# Fitting a nanobody to a nuclear transport factor 2 family protein

The surface that concerns us is a group of beta strands, their connecting loops and a neighbouring helix on a nuclear transport factor 2 family protein from Myxococcaceae. It offers a mixture of hydrophobic, small polar and charged side chains.

Target sequence: MLKPLATCLMLLALAAHAAAPKPEDAVIEALHAGCEAFRTGNESLAAGFLGDGFTLTDTSGNVTTREQTLLELRNKEPRYEVFRNHDMKVRLYGDTAVVNGITSLKGVAGGKPFTSELRFTDTLIKRNGKWRLVASHVSPLPKPKEEKQGRAAPAGR

Starting nanobody (VHH): QVQLVESGGGLVQAGGSLRLSCAASGFPFSVSLMGWYRQAPGKQRELVAAIRSDGSTNYGDSVKGRFTISRGNAKNTVYLQMNSLSVEDTAVYYCARWVPLLYDASGEAIASYWGQGTQVTVSS

Computed backbone of the complex, before any changes:
Amino acid sequence: MLKPLATCLMLLALAAHAAAPKPEDAVIEALHAGCEAFRTGNESLAAGFLGDGFTLTDTSGNVTTREQTLLELRNKEPRYEVFRNHDMKVRLYGDTAVVNGITSLKGVAGGKPFTSELRFTDTLIKRNGKWRLVASHVSPLPKPKEEKQGRAAPAGR
Amino acid sequence: QVQLVESGGGLVQAGGSLRLSCAASGFPFSVSLMGWYRQAPGKQRELVAAIRSDGSTNYGDSVKGRFTISRGNAKNTVYLQMNSLSVEDTAVYYCARWVPLLYDASGEAIASYWGQGTQVTVSS
């Protein structure tokens, strides 16, 4: 029993001596927590992550607000199975952050499974020690050729 | 479950008008990009009109100036007013909903529809 606790303490001490956390890490962690809120459909956690005046510009040029985004999550349409940000590059401007990255999505929408790969630009503002998302803009990334074959057009049905 | 139910189609003389309706349920309609596609026999399905959550619109070139899309968020309904109809407008008209953040391999947003469509036939 003591050996596992001693090992954990040693690992914590080594991590603390290895490098101090960068301010950008807090932004990345906030974005990861936001992804988890959306993946799990946790409206309360999402409401805490989305800042006042939040907007999303989607791949169709449609703009949705914080309230509209939370309504989508409450209705579970779409429902996410994977919602993961990666390849993030953070630029800090005091209490404002701009992040470019990639979001990988998997889920169900309109009763049909989907996947998406999106390039995003996110703007976050730090308030009360917490980073909150206030704007997101996404563009589609090219999909592998095999997906093109199965989605020539929504046929209906 | 998502449902889209089209109505208002029928037979009309060239130069006439029709108004199509699409009743929607099973998704947050007020934040959704909605629209209409049509498919004539032997032809590919084409976009007719789209309306965003903020009320802004886009139209296909062949219907611009003749067709008007609108939405009633309180009734979860999207409308298509079709004026100055010609034989070339004969098609099955399908209500469509675009899924947020979803696109095909060419990078275009994917529309889905769930109804049978409504037939519009324009006689000369």
């Amino acid at each position: 029993m003591l050996k596992p606790l001693a090992t954990c303490l040693m690992l914590l001490a080594l991590a603390a001596h290895a490098a101090a956390p960068k301010p950008e890490d807090a932004v990345i962690e906030a974005l990861h927590a936001g992804c988890e809120a959306f993946r799990t459909g946790n409206e309360s956690l999402a409401a805490g992550f989305l800042g006042d005046g939040f907007t999303l510009t989607d791949t169709s040029g449609n703009v949705t607000t914080r309230e509209q985004t939370l309504l989508e999550l409450r209705n579970k349409e779409p429902r996410y199975e994977v919602f993961r940000n990666h390849d993030m590059k953070v630029r800090l401007y005091g209490d404002t952050a701009v992040v470019n990255g990639i979001t990988s999505l998997k889920g169900v929408a309109g009763g049909k499974p989907f996947t998406s790969e999106l390039r995003f630009t996110d703007t976050l503002i730090k308030r009360n020690g917490k980073w909150r998302l206030v704007a997101s803009h996404v563009s589609p990334l090219p999909k592998p050729k095999e997906e093109k074959q199965g989605r020539a057009a929504p046929a209906g049905r | 479950q998502v449902q889209l139910v089209e109505s208002g189609g029928g037979l009309v003389q060239a130069g006439g008008s029709l108004r199509l309706s699409c009743a929607a349920s099973g998704f947050p309609f007020s934040v959704s990009l909605m629209g209409w596609y049509r498919q004539a026999p032997g032809k590919q399905r084409e976009l007719v009109a789209a309306i965003r959550s903020d009320g802004s619109t886009n139209y296909g070139d062949s219907v611009k100036g003749r067709f008007t899309i609108s939405r009633g968020n309180a009734k979860n309904t999207v409308y298509l007013q079709m004026n100055s109809l010609s034989v070339e407008d004969t098609a099955v008209y399908y209500c469509a909903r675009w899924v947020p953040l979803l696109y095909d391999a060419s990078g275009e947003a994917i529309a889905s529809y769930w109804g049978q469509g409504t037939q519009v036939t324009v006689s000369s």

All structures and binding outcomes here are computational estimates, and none has been measured. Numbering runs sequentially along each chain, without an antibody scheme. Each mutant is made from, and compared with, the best design so far, called the parent. The starting nanobody cannot be placed reliably on the target, so the contacts of its binding loops, CDR1 to CDR3, are unknown.

## Mutant 1: L101I

Isoleucine replaces a CDR3 leucine with no assigned partners. The mutant ranks worse, and the parent stays. Its placement is also uncertain, so although the change moves the side chain's branch closer to the backbone, no contact explains the loss.

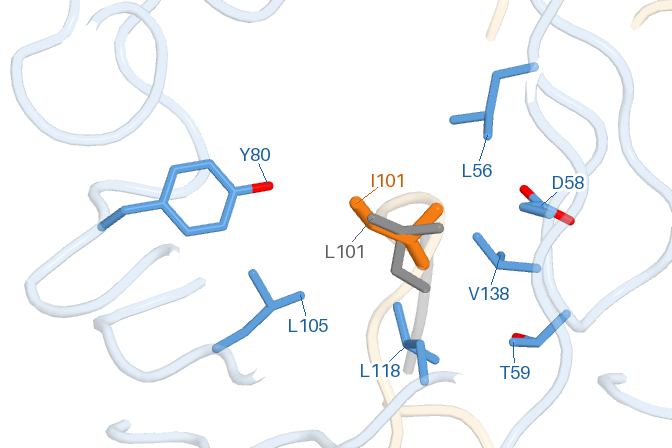
L101I near target L56, L105, L118 and V138, with the old side chain gray, the new one orange and target residues blue. Throughout, dashed lines are the polar contacts of just the one model drawn; the description keeps to bonds found in a majority of the models.

## Mutant 2: R52N/Y103V

These changes remove a positive charge from CDR2 and an aromatic ring from CDR3, neither with known contacts. The ranking is essentially unchanged, and the pair is not kept. The complex remains undefined, and we cannot tell two neutral changes from two that cancel.

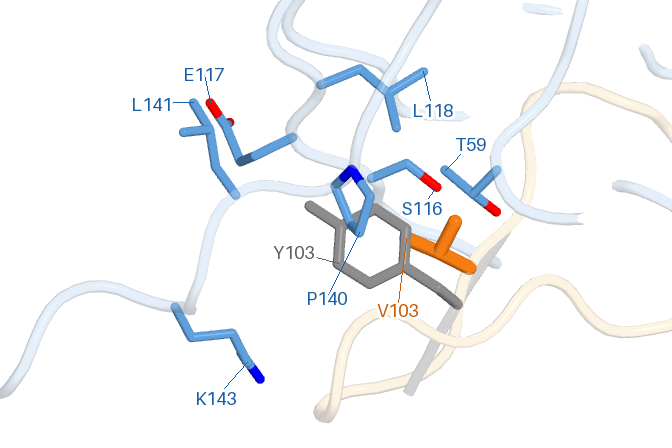
Y103V with target T59, S116, L118 and P140.

## Mutant 3: V31L

A CDR1 valine, whose surroundings are unresolved, grows by one carbon to leucine. Predicted binding stays about level, so valine remains. The extra bulk does not settle the nanobody into a definite position.

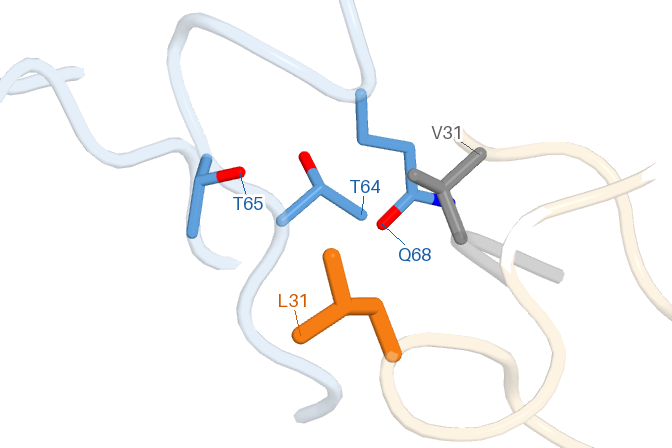
V31L beside target T64, T65 and Q68.

## Mutant 4: D104Q/S112I

At two CDR3 positions without established partners, an acid becomes a neutral amide and a serine becomes hydrophobic. This mutant ranks alongside the parent and is set aside. There is no dependable interface from which to read either change.

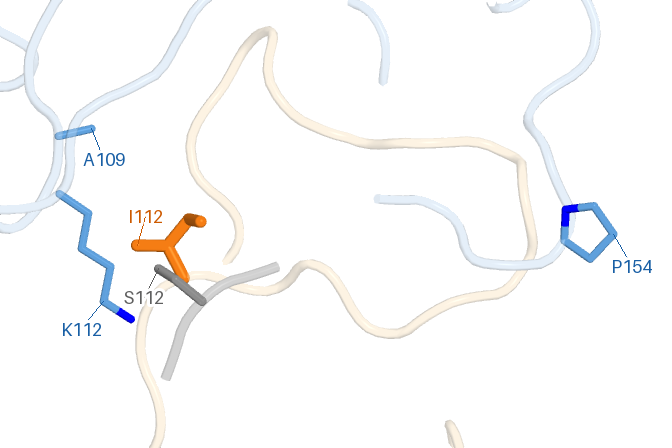
S112I with target A109, K112 and P154.

## Mutant 5: G26R/L33S

In CDR1, a flexible glycine gains a long charged side chain and a leucine shrinks to serine; what either touched is unknown. Together they are predicted to diminish binding, and both are dropped. With the docking still uncertain, the cause stays open.

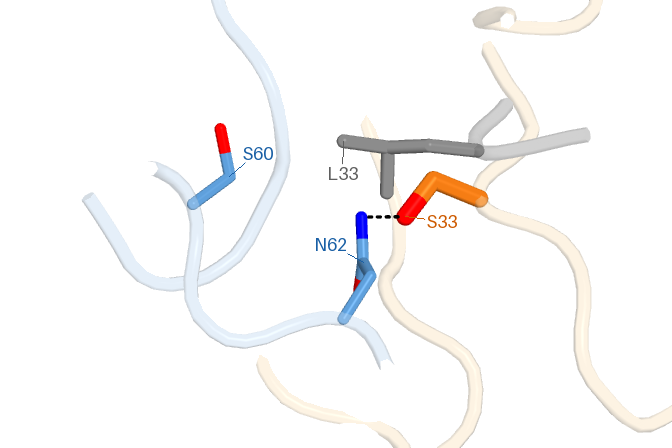
L33S near target S60 and N62.

## Mutant 6: L101G

This change removes the side chain of binder L101, still without assigned contacts. The result ranks worse, so leucine stays. No reliable complex emerges, but since both isoleucine and glycine fall short, leucine's particular shape may matter.

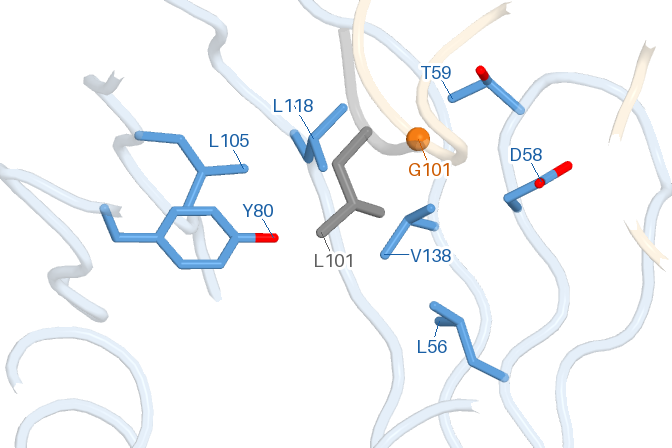
L101G among target L56, Y80, L105, L118 and V138.

## Mutant 7: P28T/S106R

A CDR1 proline becomes threonine and a CDR3 serine becomes arginine, neither starting from defined contacts. The pair is predicted to boost binding and becomes the parent.

The nanobody now takes a definite position. Its T28 lies against Q68 on the target helix, making hydrogen bonds through both backbone and side chain. Threonine has a hydroxyl and a backbone NH that proline lacks, which makes it a plausible contributor. Binder R106 sits near target K148, an ordinarily unfavorable meeting of positive charges, but the effects of the two changes are not separated.

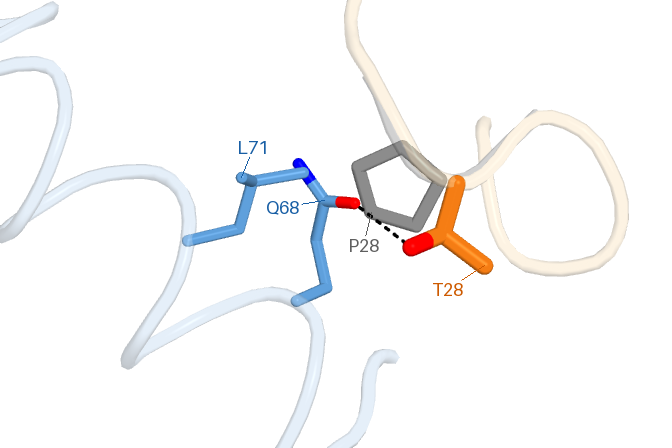
P28T near target Q68 and L71, with the old binder laid onto the new pose.

## Mutant 8: L101G

Glycine again replaces binder L101, which in this parent nestles among target L56, L105, L118 and V138 while its backbone hydrogen-bonds to S116. The mutant ranks worse and is discarded.

G101 keeps that backbone bond and adds one to target T59, but the hydrophobic contacts disappear. The nanobody shifts: its T28 trades hydrogen bonds with target Q68 for one with N75, and its L33 leaves target N62. Backbone bonding apparently cannot make up for uncovering the hydrophobic patch.

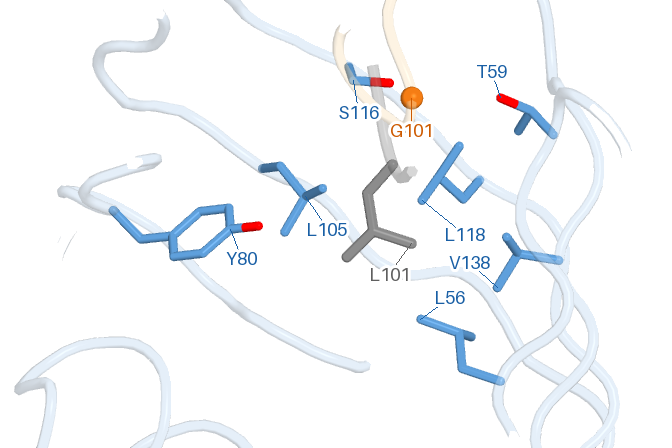
L101G with target L56, T59, L105, S116, L118 and V138.

## Mutant 9: Y103V

Valine replaces binder Y103, which stretches across target S116, E117, L118, P140 and K143 and hydrogen-bonds to K143 and the backbones of E117 and L141. This ranks better, and V103 is carried forward.

Valine touches target T59, S116, L118 and P140, with a backbone hydrogen bond to S116. The nanobody moves, and its L101 now reaches target F83 too. The smaller residue may let CDR3 seat more snugly, outweighing the lost hydrogen bonds. Mutant 2 showed no such gain, but it had a different parent and also carried R52N.

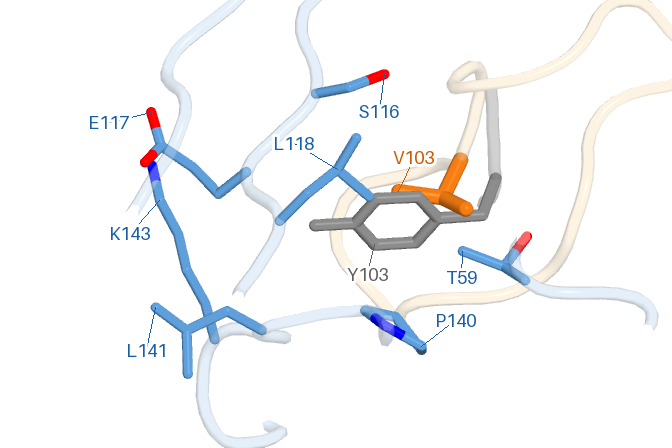
Y103V alongside target T59, S116, E117, L118, P140 and K143.

## Mutant 10: A109H

Binder A109, in CDR3, only grazes target T59 and S60, and here becomes histidine. The change is predicted to boost binding and joins the parent. The ring rests against target D58 and S60 and hydrogen-bonds to S60. Histidine probably suits this polar turn because it supplies reach and a bonding group that alanine lacks.

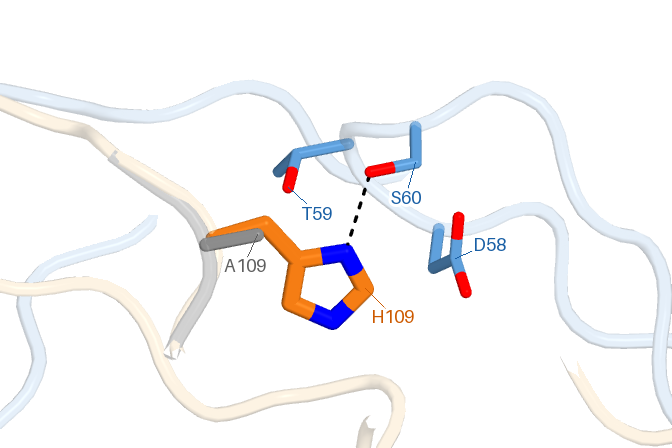
A109H beside target D58, T59 and S60.

## Mutant 11: L33I/R106S

Binder L33, which leans on target N62, becomes isoleucine, while R106, in glancing contact with target P142, returns to serine. The mutant ranks far worse and is not kept. It can no longer be positioned with confidence, so the contacts offer no explanation, and this pair alone cannot tell us which change is responsible.

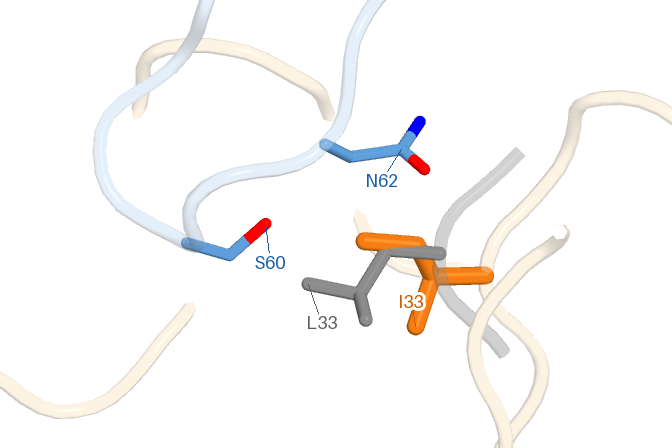
L33I next to target S60 and N62.

## Mutant 12: F27Y/R52K

Tyrosine replaces binder F27, which brushes target Q68 and L71. Lysine replaces binder R52, which lies along target N62 and hydrogen-bonds to the backbone of S60. The pair is predicted to diminish binding sharply, and the parent stands.

Again the complex loses definition. Lysine keeps the charge but lacks arginine's flat, branched bonding group, which could matter, as could the new hydroxyl at position 27.

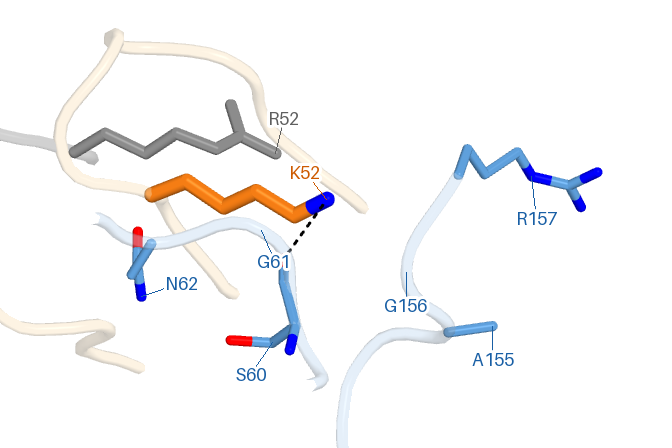
R52K with target S60, G61 and N62.

## Mutant 13: R52N/H109P

Both changes alter hydrogen-bond partners of target S60: binder R52, which also touches N62, and binder H109, which also touches D58. The combination ranks far worse and is dropped.

N52 retains arginine's contacts, whereas P109 only touches target S60, without the hydrogen bond or the D58 contact. The nanobody shifts, its T28 losing the bonds to target Q68 and its L33 parting from target N62. Losing histidine or constraining CDR3 with proline could explain this, though asparagine is not cleared.

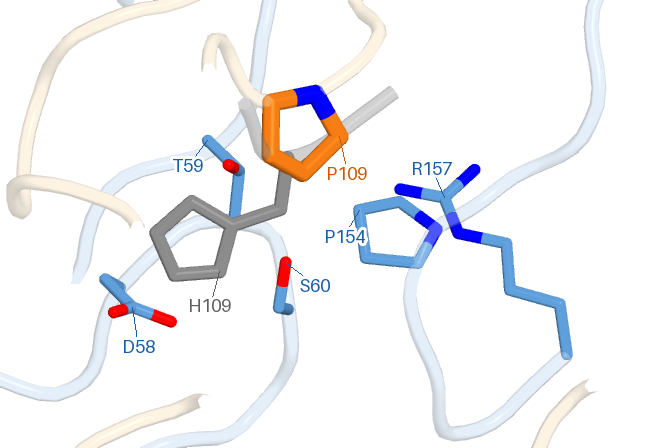
H109P near target D58, T59 and S60.

## Mutant 14: V99L/S112A

In CDR3, V99 rests on target P78 and becomes leucine, while S112 skims target A109 and G110 and becomes alanine. This mutant ranks better and takes over as parent. Both new residues keep the same partners, so the contacts do not explain the gain. Leucine might fit the proline ring more closely, but neither change is tested alone.

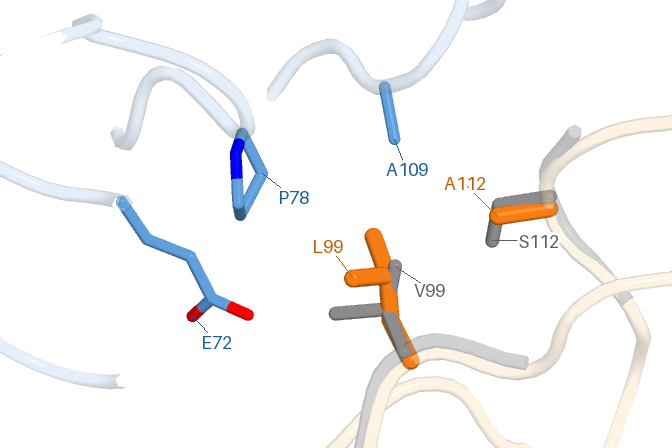
V99L/S112A with target E72, P78 and A109.

## Mutant 15: P100L

Leucine replaces binder P100, which sits against target L56. The change is predicted to diminish binding greatly, so proline is retained. No trustworthy placement survives. Proline may hold CDR3 in a shape that presents neighbouring L101 to the hydrophobic patch, or leucine may simply be too bulky here.

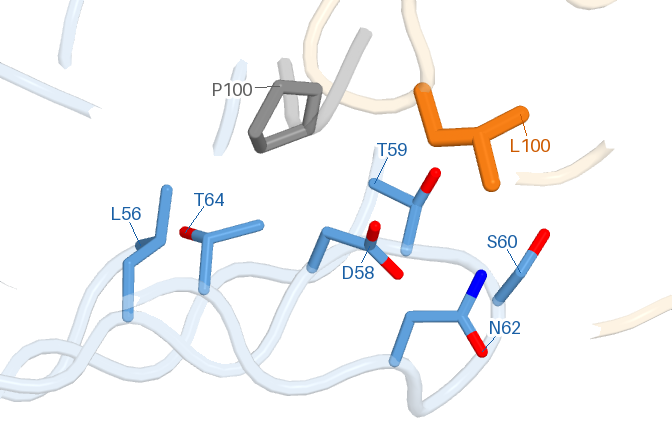
P100L near target L56, D58, N62 and T64.

## Mutant 16: V31I/L102V

Binder V31, touching target Q68 and bonded through its backbone to N62, becomes isoleucine. Binder L102, against target F114, becomes valine. The pair ranks worse, leaving the parent in place.

I31 keeps the same contacts, and V102 adds target P78 and A109 as the nanobody shifts. Despite further new contacts elsewhere, binder R97 loses its salt bridge to target E72, binder T28 its backbone bond to Q68, and binder L101 its contact with L105. The interactions gained seem to be worth less than those displaced.

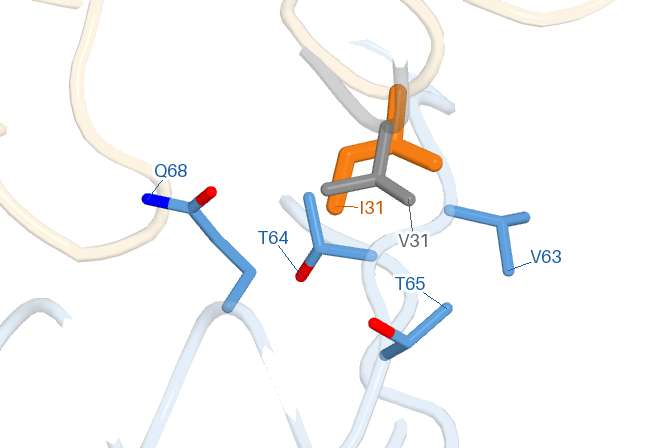
V31I beside target V63, T64, T65 and Q68.

## Mutant 17: L33I

Binder L33, lying against target N62, becomes isoleucine with no accompanying change. It ranks far worse, and leucine stays.

I33 still touches target N62, and binder W98 and V103 pick up target S60 and P140, respectively. However, binder T28 loses its hydrogen bonds to Q68, and binder R52 loses contact with G61. Branching next to the backbone may disturb how CDR1 sits. L33I could therefore account for much of the loss in mutant 11, although R106S remains untested alone.

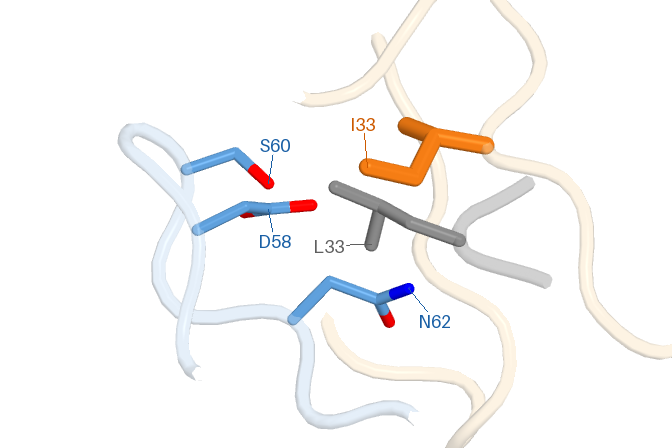
L33I with target D58, S60 and N62.

## The best design and what the target favors

Mutant 14 is the best overall. It carries P28T/V99L/Y103V/S106R/A109H/S112A, ranks far better than the start and has a confidently predicted interface.

Final sequence: QVQLVESGGGLVQAGGSLRLSCAASGFTFSVSLMGWYRQAPGKQRELVAAIRSDGSTNYGDSVKGRFTISRGNAKNTVYLQMNSLSVEDTAVYYCARWLPLLVDARGEHIAAYWGQGTQVTVSS

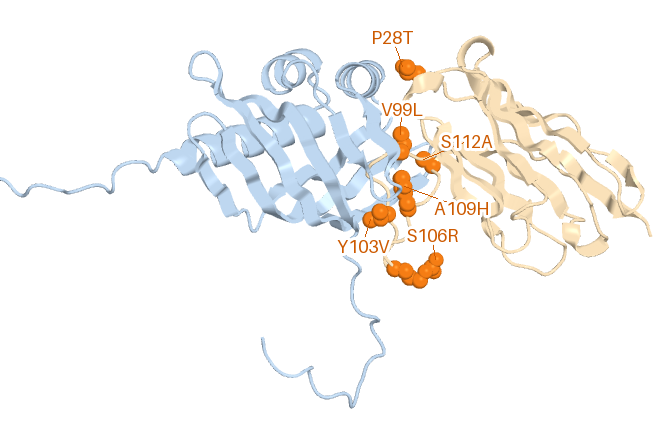
The whole final complex, with the target pale blue, the binder pale orange and side chains that differ from the start as orange spheres.

The predictions favor a hydrophobic run in CDR3. At its center is leucine 101, covering target L56, F83, L105, L118 and V138. Around it, binder L99 meets target P78, P100 meets L56 and L102 meets F114, while a compact valine at 103 suits the surface near target S116 better than tyrosine does.

Around this core they favor polar partners: threonine at 28 for target Q68, histidine at 109 for D58 and S60, and arginine at 52 for the stretch from S60 to N62. Target N62 also takes hydrogen bonds from binder S53 and the V31 backbone, and supports binder L33. Binder R97 pairs with target E72, Y113 bonds to E77, and the A105 backbone bonds to that of K143. R106 and A112 arrive in favorable pairs but make little contact.

The predictions argue against glycine or isoleucine at 101, leucine at 100 and isoleucine at 33. Replacing R52, putting proline at 109 and shortening L102 also look risky, though that evidence comes only from paired changes. Even a chemically conservative change deserves caution here, especially if the modelled complex gives up the hydrogen bonds between binder T28 and target Q68.